Biochemist: One arginine stands out on this target, a zinc-ribbon domain-containing protein from Sphingomonadaceae: it is large, positively charged, and in the middle of the surface our nanobody is modelled to cover. Here are the two chains, numbered sequentially from the first residue shown.

Target: MARYVNGLKVPTAIFEAAAFHYDVKVSCRCGHTAVFAPHGLWWKFYRKGWHDNFFDARERFYCRMCWLAAKRKVRPIRVESVKQLIVVELPLPDERIWKRERKRFRG

Starting nanobody: QVQLQESGGGLVQAGGSLRLSCTASGRTFSRYLMGWFRQAPGKDREFVAAIDGSGTTIDNAGSVKGRFTISRDNAKNTVYLQMNSLKPEDTAVYYCAAMPDTKFLTRDDAEYWGQGTQVTVSS

This is the structural model for those sequences.
């Protein structure tokens, strides 16, 4: 069931993420993440008969990075909806100034 | 939404080499992890090798390490398994498999499977 935060619906399940046009972000304790388009992810859960609320959904994933590093199938700590981000683009720096300042930074 | 077809199986003498191919239909082949599995008569299916969408080998089973090489050609939507120094123990049906190339995987097997190709290694 969706929650409301500051008057906005916040998805609590993969179906709701798809319905509300959010992507689904999966995060591991090791710091790695993946973002899934919601409709295909929902379809997989639906076909498998898996409960798609975000809490239960964690049990259906494992972090490939932890598997590669330590041969452990580590479950994500979080499954959540992500909002679209609007990126403000500003002019790029003069390349010579950037290179100069980058060199000065070398610790 | 992906269909997989293996080819290249056959009869080969021990010590010989064989190259399996698996062609994928569908969009965005480069977004899939590809893998090879095999099943000998009376045994469970076992993992052989896997490769990510960029062409980096993810893993090889210990029993084939140093002898089998997985590779892919994204322009041809094809994954290969080069099998060298073949042993009678390698006799099996070899299956191509695919799953999305993400940092997280679901706990089931691969999403898509081919029908398999027979490899028989005679002594």
């Amino acid at each position: 069931m969706a929650r409301y935060v500051n008057g906005l619906k916040v998805p609590t399940a993969i179906f709701e993420a798809a319905a509300f046009h959010y992507d689904v972000k999966v995060s591991c304790r090791c710091g790695h993440t993946a973002v899934f388009a919601p409709h295909g992810l929902w379809w997989k859960f639906y076909r498998k008969g898996w409960h798609d609320n975000f809490f239960d959904a964690r049990e259906r994933f494992y972090c490939r990075m932890c598997w590669l590093a330590a041969k452990r199938k580590v479950r994500p700590i979080r499954v959540e909806s992500v909002k679209q981000l609007i990126v403000v683009e500003l002019p790029l720096p003069d390349e010579r100034i950037w290179k100069r300042e980058r060199k000065r930074f070398r610790g | 939404q992906v269909q997989l077809q293996e080819s290249g199986g056959g009869l080969v003498q021990a010590g010989g080499s064989l190259r399996l191919s698996c062609t994928a239909s569908g969009r965005t082949f480069s977004r899939y992890l590809m893998g090879w599995f095999r099943q000998a008569p009376g045994k469970d299916r076992e993992f052989v090798a896997a490769i990510d969408g960029s062409g980096t080998t993810i893993d090889n089973a210990g029993s084939v390490k140093g002898r089998f090489t997985i590779s892919r050609d994204n322009a041809k939507n094809t994954v290969y398994l080069q099998m060298n120094s073949l042993k009678p123990e390698d006799t099996a049906v070899y299956y191509c498999a695919a799953m999305p190339d993400t940092k997280f995987l679901t706990r089931d097997d691969a999403e898509y499977w081919g029908q398999g190709t027979q490899v028989t290694v005679s002594s």

How does the nanobody meet that arginine?

Structural biologist: It is R64 of the target. The binder's D101 forms a salt bridge with it, L33 packs against it, and the backbones of T102 and K103 hydrogen-bond to it. Further along the same CDR3 loop, F104 enters a largely greasy patch that includes the target's V26, A34 and F36, while D108 pairs with the target's K44 and K48. All of this is computed, not measured: a structure prediction model supplies the poses, and comparing its interface scores supplies each outcome.

Biochemist: Start with F to L at position 104, in CDR3. Is that mutant predicted to improve on the best design so far?

Structural biologist: Yes, a plain improvement by prediction, so L104 is carried forward. F104 spreads over V26, T33, A34, F36, F61 and Y62, among others. L104 keeps V26, T33, A34 and C63 but gives up the aromatic neighbors. Perhaps the smaller greasy side chain suits the patch better, though the contacts alone don't show why.

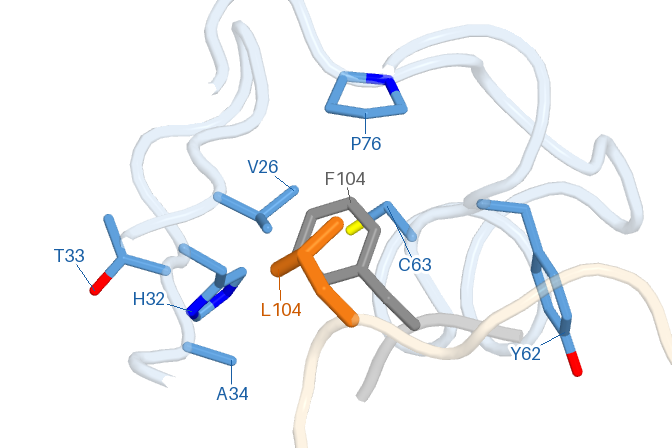
Close-up of F104L, with the old side chain gray, the new one orange, and the target's V26, H32, T33, A34, Y62, C63 and P76 blue. These views use one predicted model apiece and draw its polar contacts as dashes; only those that persist from model to model count as bonds in the text.

Biochemist: Next, three CDR3 replacements together: T to S at position 102, K to D at 103 and R to P at 107. Would the complex be more or less stable?

Structural biologist: Much less stable, the model predicts, so the best design so far stands. Before the change, R107's side chain hydrogen-bonds to the backbone of the target's E59, F61 and K73, and K103 packs on H32 and M65. Afterwards the model finds no reliable placement for the three new residues. Proline has no polar side chain to replace R107's hydrogen bonds, which may contribute, but the three effects can't be separated.

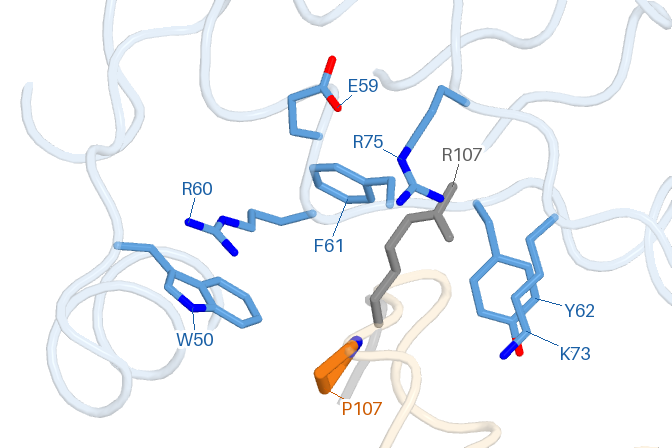
Close-up of R107P, with the target's W50, E59, R60, F61, Y62, K73 and R75.

Biochemist: Now L to F at position 33, in CDR1. Is this mutant a stronger or weaker binder than the best design so far?

Structural biologist: Weaker, by a plain margin in the prediction, and it is not kept. L33 packs on the target's R64, and so does F33. The listed contacts don't explain the loss.

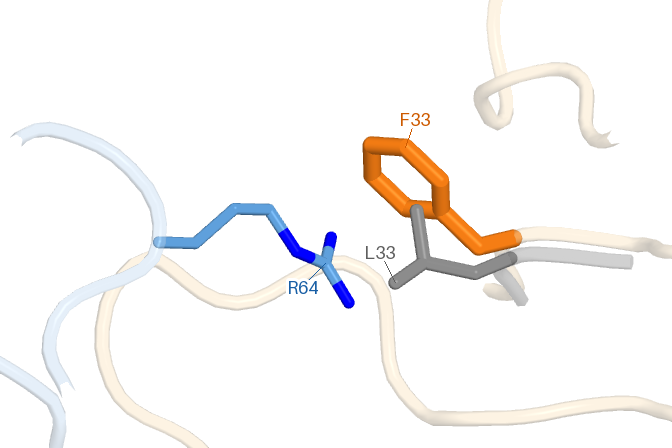
Close-up of L33F beside the target's R64.

Biochemist: Another trio: L to D at position 33, L to A at 104 and R to Y at 107. Does it make the binder stickier?

Structural biologist: No, far less sticky, by prediction; L104 and its companions stay. The old L104 fills the patch around V26, T33 and A34, and R107 holds the target's backbone through hydrogen bonds. None of the three new side chains is placed with confidence. Alanine is probably too small to fill leucine's space, but nothing here isolates that from the other two replacements.

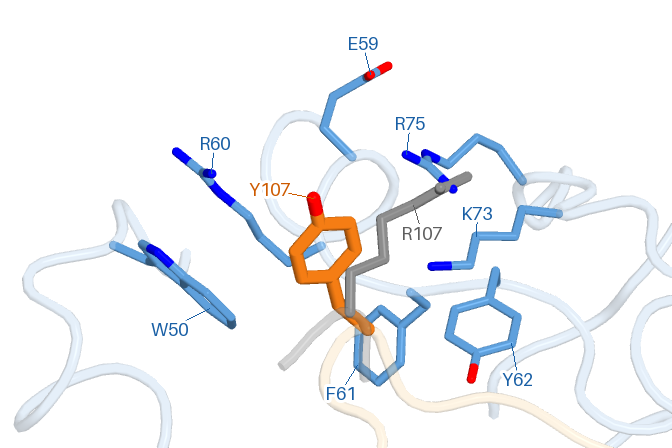
Close-up of R107Y, with the target's W50, E59, R60, F61, Y62, K73 and R75.

Biochemist: Consider L to Y at position 105, in CDR3. Can it be regarded as beneficial for engaging the target?

Structural biologist: Yes, plainly beneficial in the prediction, and Y105 is carried forward. L105 packs on the target's Y62 and R64. Y105 still packs on R64, adds F36 and L90, and hydrogen-bonds to K44; the backbone pairing with Y62 persists. A likely reason is that tyrosine combines a large aromatic ring with a polar group, so it can serve both greasy and polar neighbors.

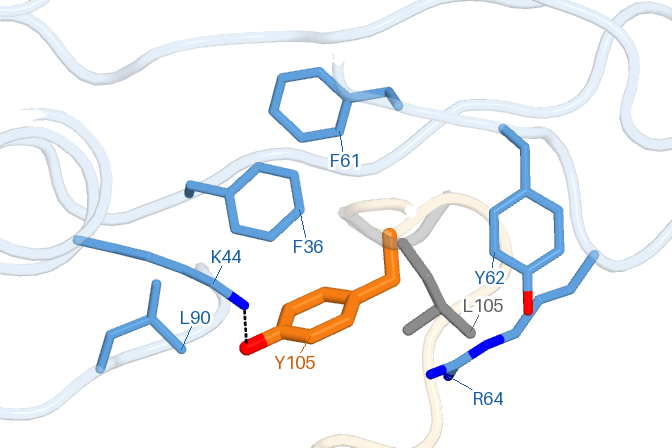
Close-up of L105Y, with the target's F36, K44, F61, Y62, R64 and L90.

Biochemist: Then L to F at position 33, G to S at 53 in CDR2, and T to F at 106 in CDR3, all at once. Is this mutant predicted to be an improvement?

Structural biologist: Yes, a plain one by prediction, and all three replacements are carried forward. T106 hydrogen-bonds to the target's K44 and packs on W50 and F61. F106 loses that hydrogen bond but packs on L41, K44, W50, F61 and L90. F33 stays on R64, and neither G53 nor S53 has a steady target contact. The larger greasy surface at 106 may help, but the credit belongs to the group.

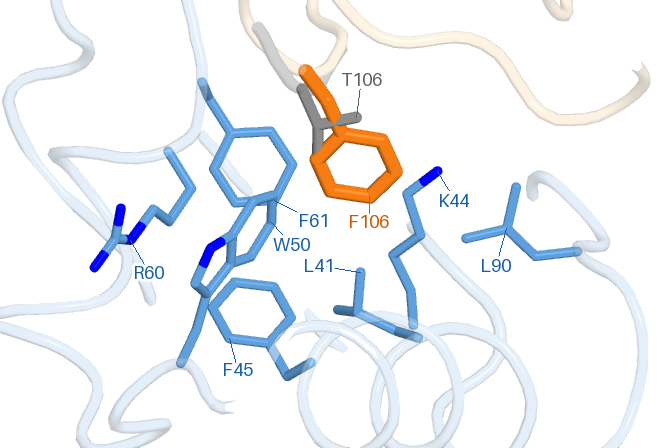
Close-up of T106F, with the target's L41, K44, F45, W50, R60, F61 and L90.

Biochemist: Back to position 105: Y to N. Would the complex be more or less stable?

Structural biologist: Much less stable, according to the prediction, so Y105 stays. N105 keeps the backbone pairing with the target's Y62 but no longer packs on R64. Elsewhere, the binder's D59 loses W67 and P100 loses its backbone hydrogen bond to R64. Asparagine is small and polar, so it probably can't supply the packing that tyrosine gives.

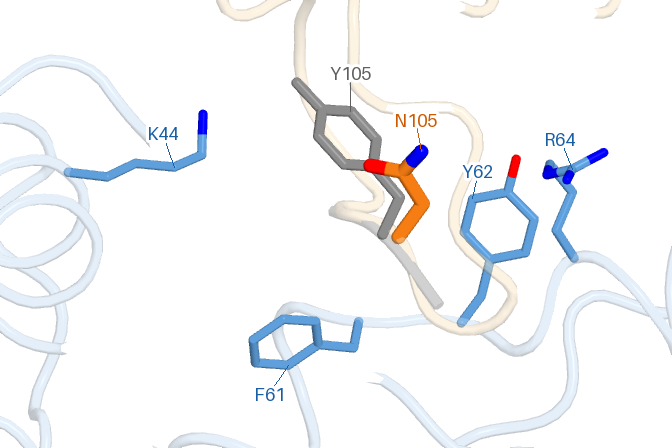
Close-up of Y105N, with the target's K44, F61, Y62 and R64.

Biochemist: Now D to T at position 59 in CDR2, with L to V at 104 and D to E at 108. A stronger or weaker binder?

Structural biologist: Far weaker, as predicted, and none of the three is kept. D59 hydrogen-bonds to the target's W67 and pairs with K71; L104 fills the greasy patch; D108 forms a salt bridge with K73. The model can't place their replacements reliably. Threonine lacks the charge that D59 offers K71, a plausible part of the loss, though the blame can't be divided.

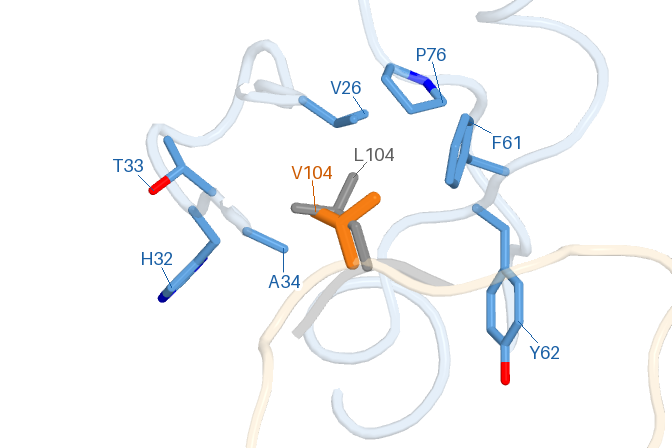
Close-up of L104V, with the target's V26, H32, T33, A34, F61, Y62 and P76.

Biochemist: S to G at position 54, also in CDR2. Does it make the binder stickier?

Structural biologist: No, about equally sticky by prediction, so the best design so far is left unchanged. Neither S54 nor G54 has a steady contact with the target, which probably explains the small effect. The nearby T57 does lose its packing on the target's L68, apparently at little cost.

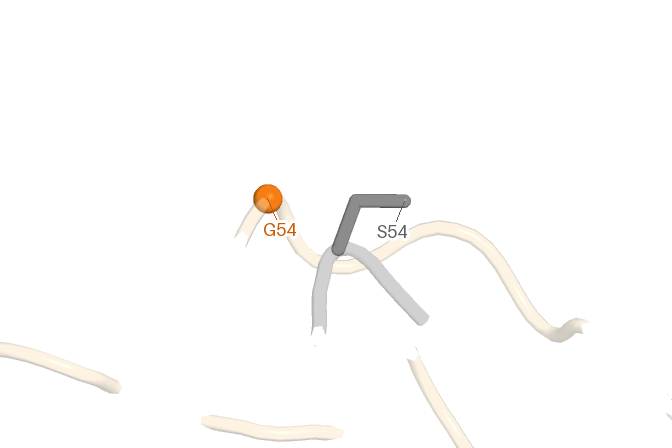
Close-up of S54G, where no target residue is close enough to be drawn.

Biochemist: Three in CDR3: K to F at position 103, L to F at 104 and F to T at 106. Beneficial for engagement?

Structural biologist: No, strongly detrimental in the prediction, and all three are dropped. The existing K103 packs on the target's H32 and M65, L104 on V26, T33 and A34, and F106 on L41, F61 and L90. The mutant has no dependable pose at these positions. Threonine offers less greasy surface than F106, which may matter, but the trio hides each share.

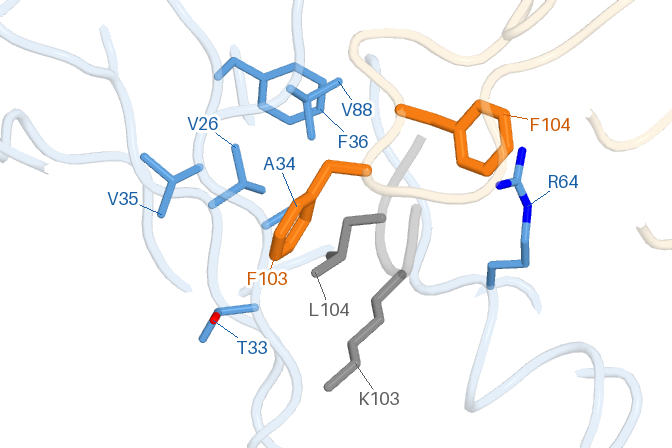
Close-up of L104F and K103F laid onto the earlier design's pose, with the target's V26, T33, A34, V35, F36, R64 and V88.

Biochemist: P to T at position 100, near the start of CDR3. Is it predicted to improve on the best design so far?

Structural biologist: No, a large step backward by prediction, so P100 remains. Its backbone hydrogen-bonds to the target's R64 and its side chain packs on V88; T100 has no steady target contact. L104, F106 and E111 each lose a contact too. Threonine is more polar than proline, so it may be less suited to packing on V88.

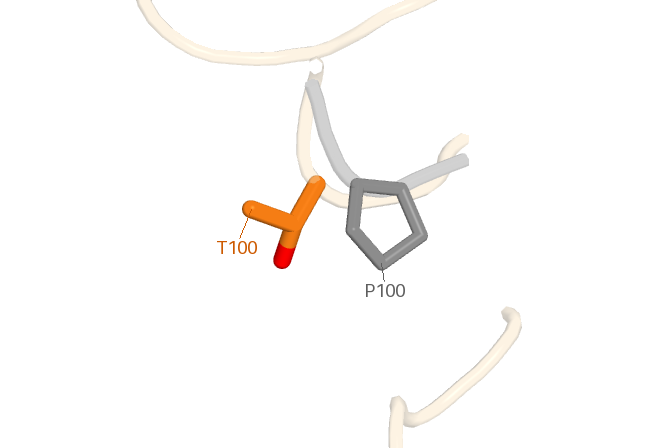
Close-up of P100T, with the old binder laid onto the new pose and no target residue close enough to be drawn.

Biochemist: T to G at position 102, Y to P at 105 and A to E at 110, together. More or less stable?

Structural biologist: Much more stable, the model predicts, and all three are carried forward. G102 keeps the backbone hydrogen bond to the target's R64. P105 keeps the backbone pairing with Y62 and packs on both Y62 and R64. A110 gives up a backbone hydrogen bond to K44, and E110 has no steady contact. Elsewhere F33 gains L68, F37 gains W67 and L68, and D59 loses W67. These exchanges don't account for so large a gain, nor show which replacement drives it.

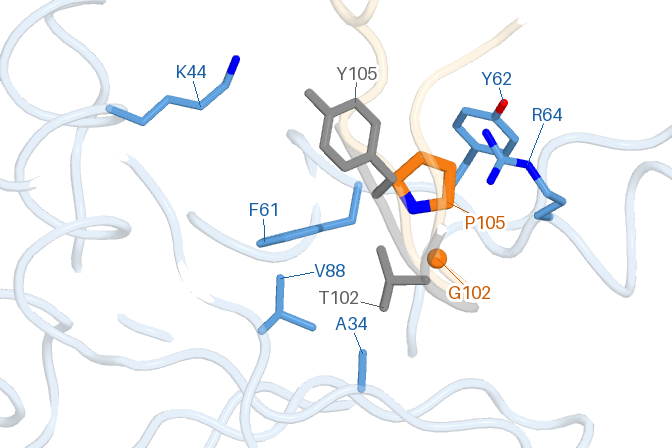
Close-up of Y105P and T102G, with the target's A34, K44, F61, Y62, R64 and V88.

Biochemist: D to Y at position 108, in CDR3. Stronger or weaker?

Structural biologist: Far weaker in the prediction, and D108 stays. In the best design so far, D108 forms salt bridges with the target's K44 and K48 and packs on W50. Y108 is not placed reliably. Tyrosine carries no negative charge to pair with the lysines, a likely reason for the loss.

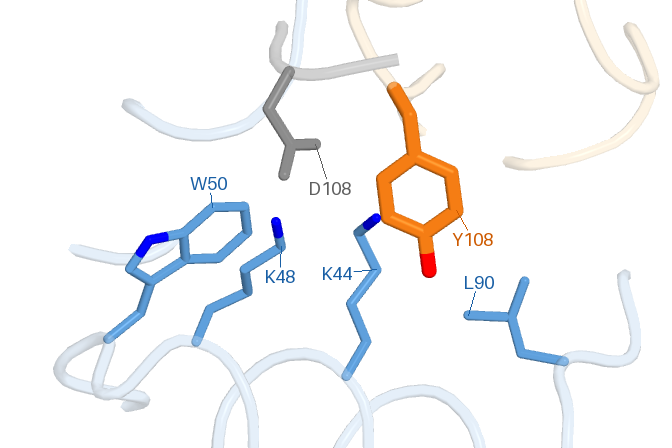
Close-up of D108Y laid onto the earlier design's pose, with the target's K44, K48, W50 and L90.

Biochemist: P to E at position 105, F to Y at 106 and E to T at 111. Stickier?

Structural biologist: No, far less sticky by prediction, and the trio is set aside. P105 packs on the target's Y62 and R64, F106 sits among F36, L41, F61 and L90, and E111 hydrogen-bonds to Y62 and pairs with K73. Their replacements have no trustworthy placement. Threonine can't supply E111's charge, which may be part of the story, but no single replacement can be blamed.

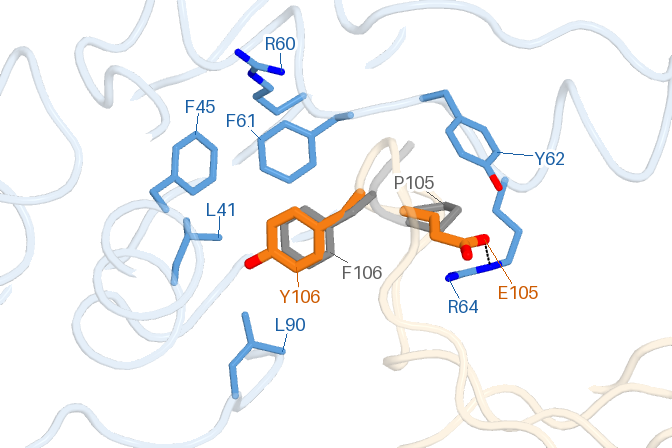
Close-up of F106Y and P105E, with the target's L41, F45, R60, F61, Y62, R64 and L90.

Biochemist: D to Q at position 108. Is that beneficial?

Structural biologist: No, strongly detrimental by prediction, so D108 is retained. The salt bridges with the target's K44 and K48 are again at stake, and Q108 has no confident position. Glutamine is polar but uncharged, which suggests that polarity alone is not enough here.

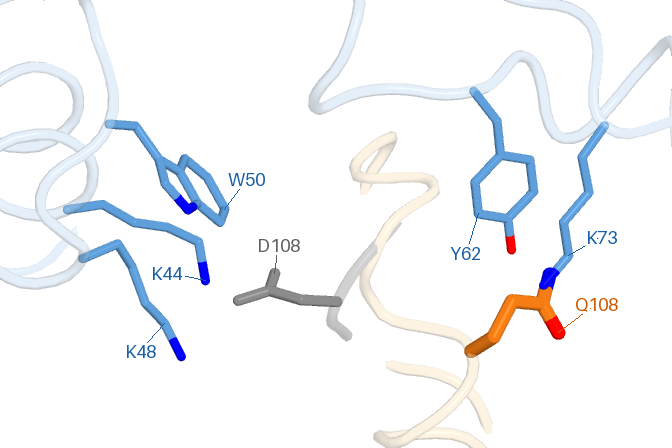
Close-up of D108Q laid onto the earlier design's pose, with the target's K44, K48, W50, Y62 and K73.

Biochemist: G to L at position 102, F to D at 106 and E to M at 111. Predicted improvement?

Structural biologist: No, a large step backward in the prediction, and none is adopted. G102 offers R64 a backbone hydrogen bond, F106 packs in its greasy surroundings, and E111 pairs with K73. The model loses a firm placement for all three. A charged aspartate probably suits F106's greasy neighbors poorly, though the other two replacements may share the blame.

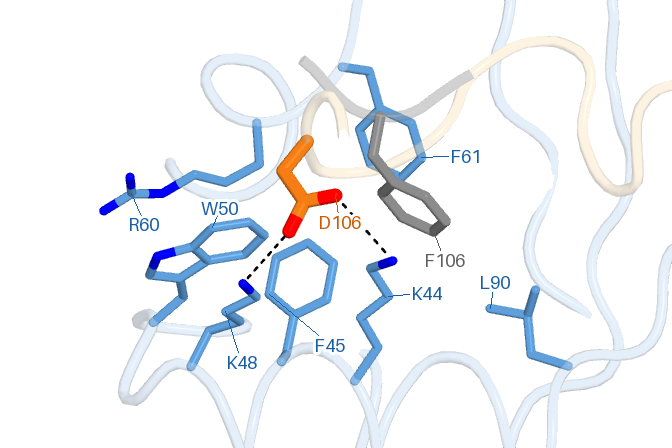
Close-up of F106D, with the target's K44, F45, K48, W50, R60, F61 and L90.

Biochemist: Which design is the overall best, then?

Structural biologist: The mutant that brought in G102, P105 and E110, on top of F33, S53, L104 and F106. It is predicted to be far better than the starting nanobody.

Final nanobody: QVQLQESGGGLVQAGGSLRLSCTASGRTFSRYFMGWFRQAPGKDREFVAAIDSSGTTIDNAGSVKGRFTISRDNAKNTVYLQMNSLKPEDTAVYYCAAMPDGKLPFRDDEEYWGQGTQVTVSS

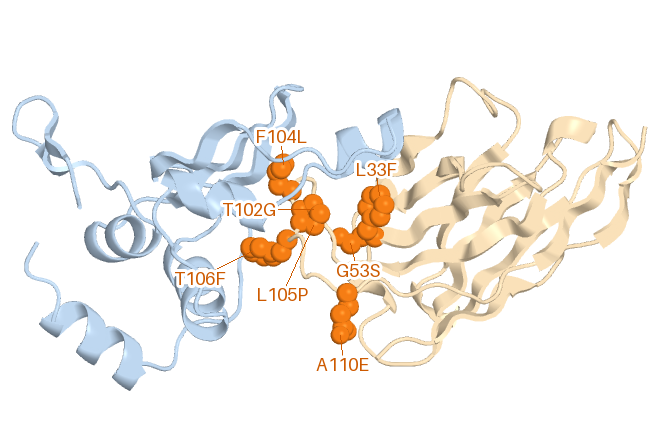
The whole final complex, with the target pale blue, the binder pale orange, and the side chains that differ from the start shown as orange spheres.

Biochemist: What does this target want from a binder?

Structural biologist: The predictions favor a CDR3 that combines greasy packing with well-placed charge. The clearest lesson is at 108: keep aspartate facing K44 and K48, since tyrosine and glutamine each fail alone. Glutamate failed only in company, so its own effect is unknown.

At 104, leucine beats phenylalanine in a direct comparison; alanine and valine appear only in losing groups. At 105, the side chain should pack on R64: tyrosine improves on leucine, while asparagine loses heavily. Proline is in the best design, but its share of that gain is unresolved. At 100, proline is favored over threonine.

The evidence is softer elsewhere. Phenylalanine at 106 suits the greasy surroundings of L41, F61 and L90, and R107, K103 and E111 look worth keeping for their contacts, but all were tested only in groups. G102 meets R64 through its backbone, so its side chain may matter less, although leucine there was part of a losing group. F33 is predicted to hurt alone in an early background, yet belongs to the best design, so its value may depend on context. Position 54 seems free to vary.

Avoid removing the charge at 108, putting a small polar residue at 105, or replacing P100 with threonine. Whether any of these designs really binds remains unknown.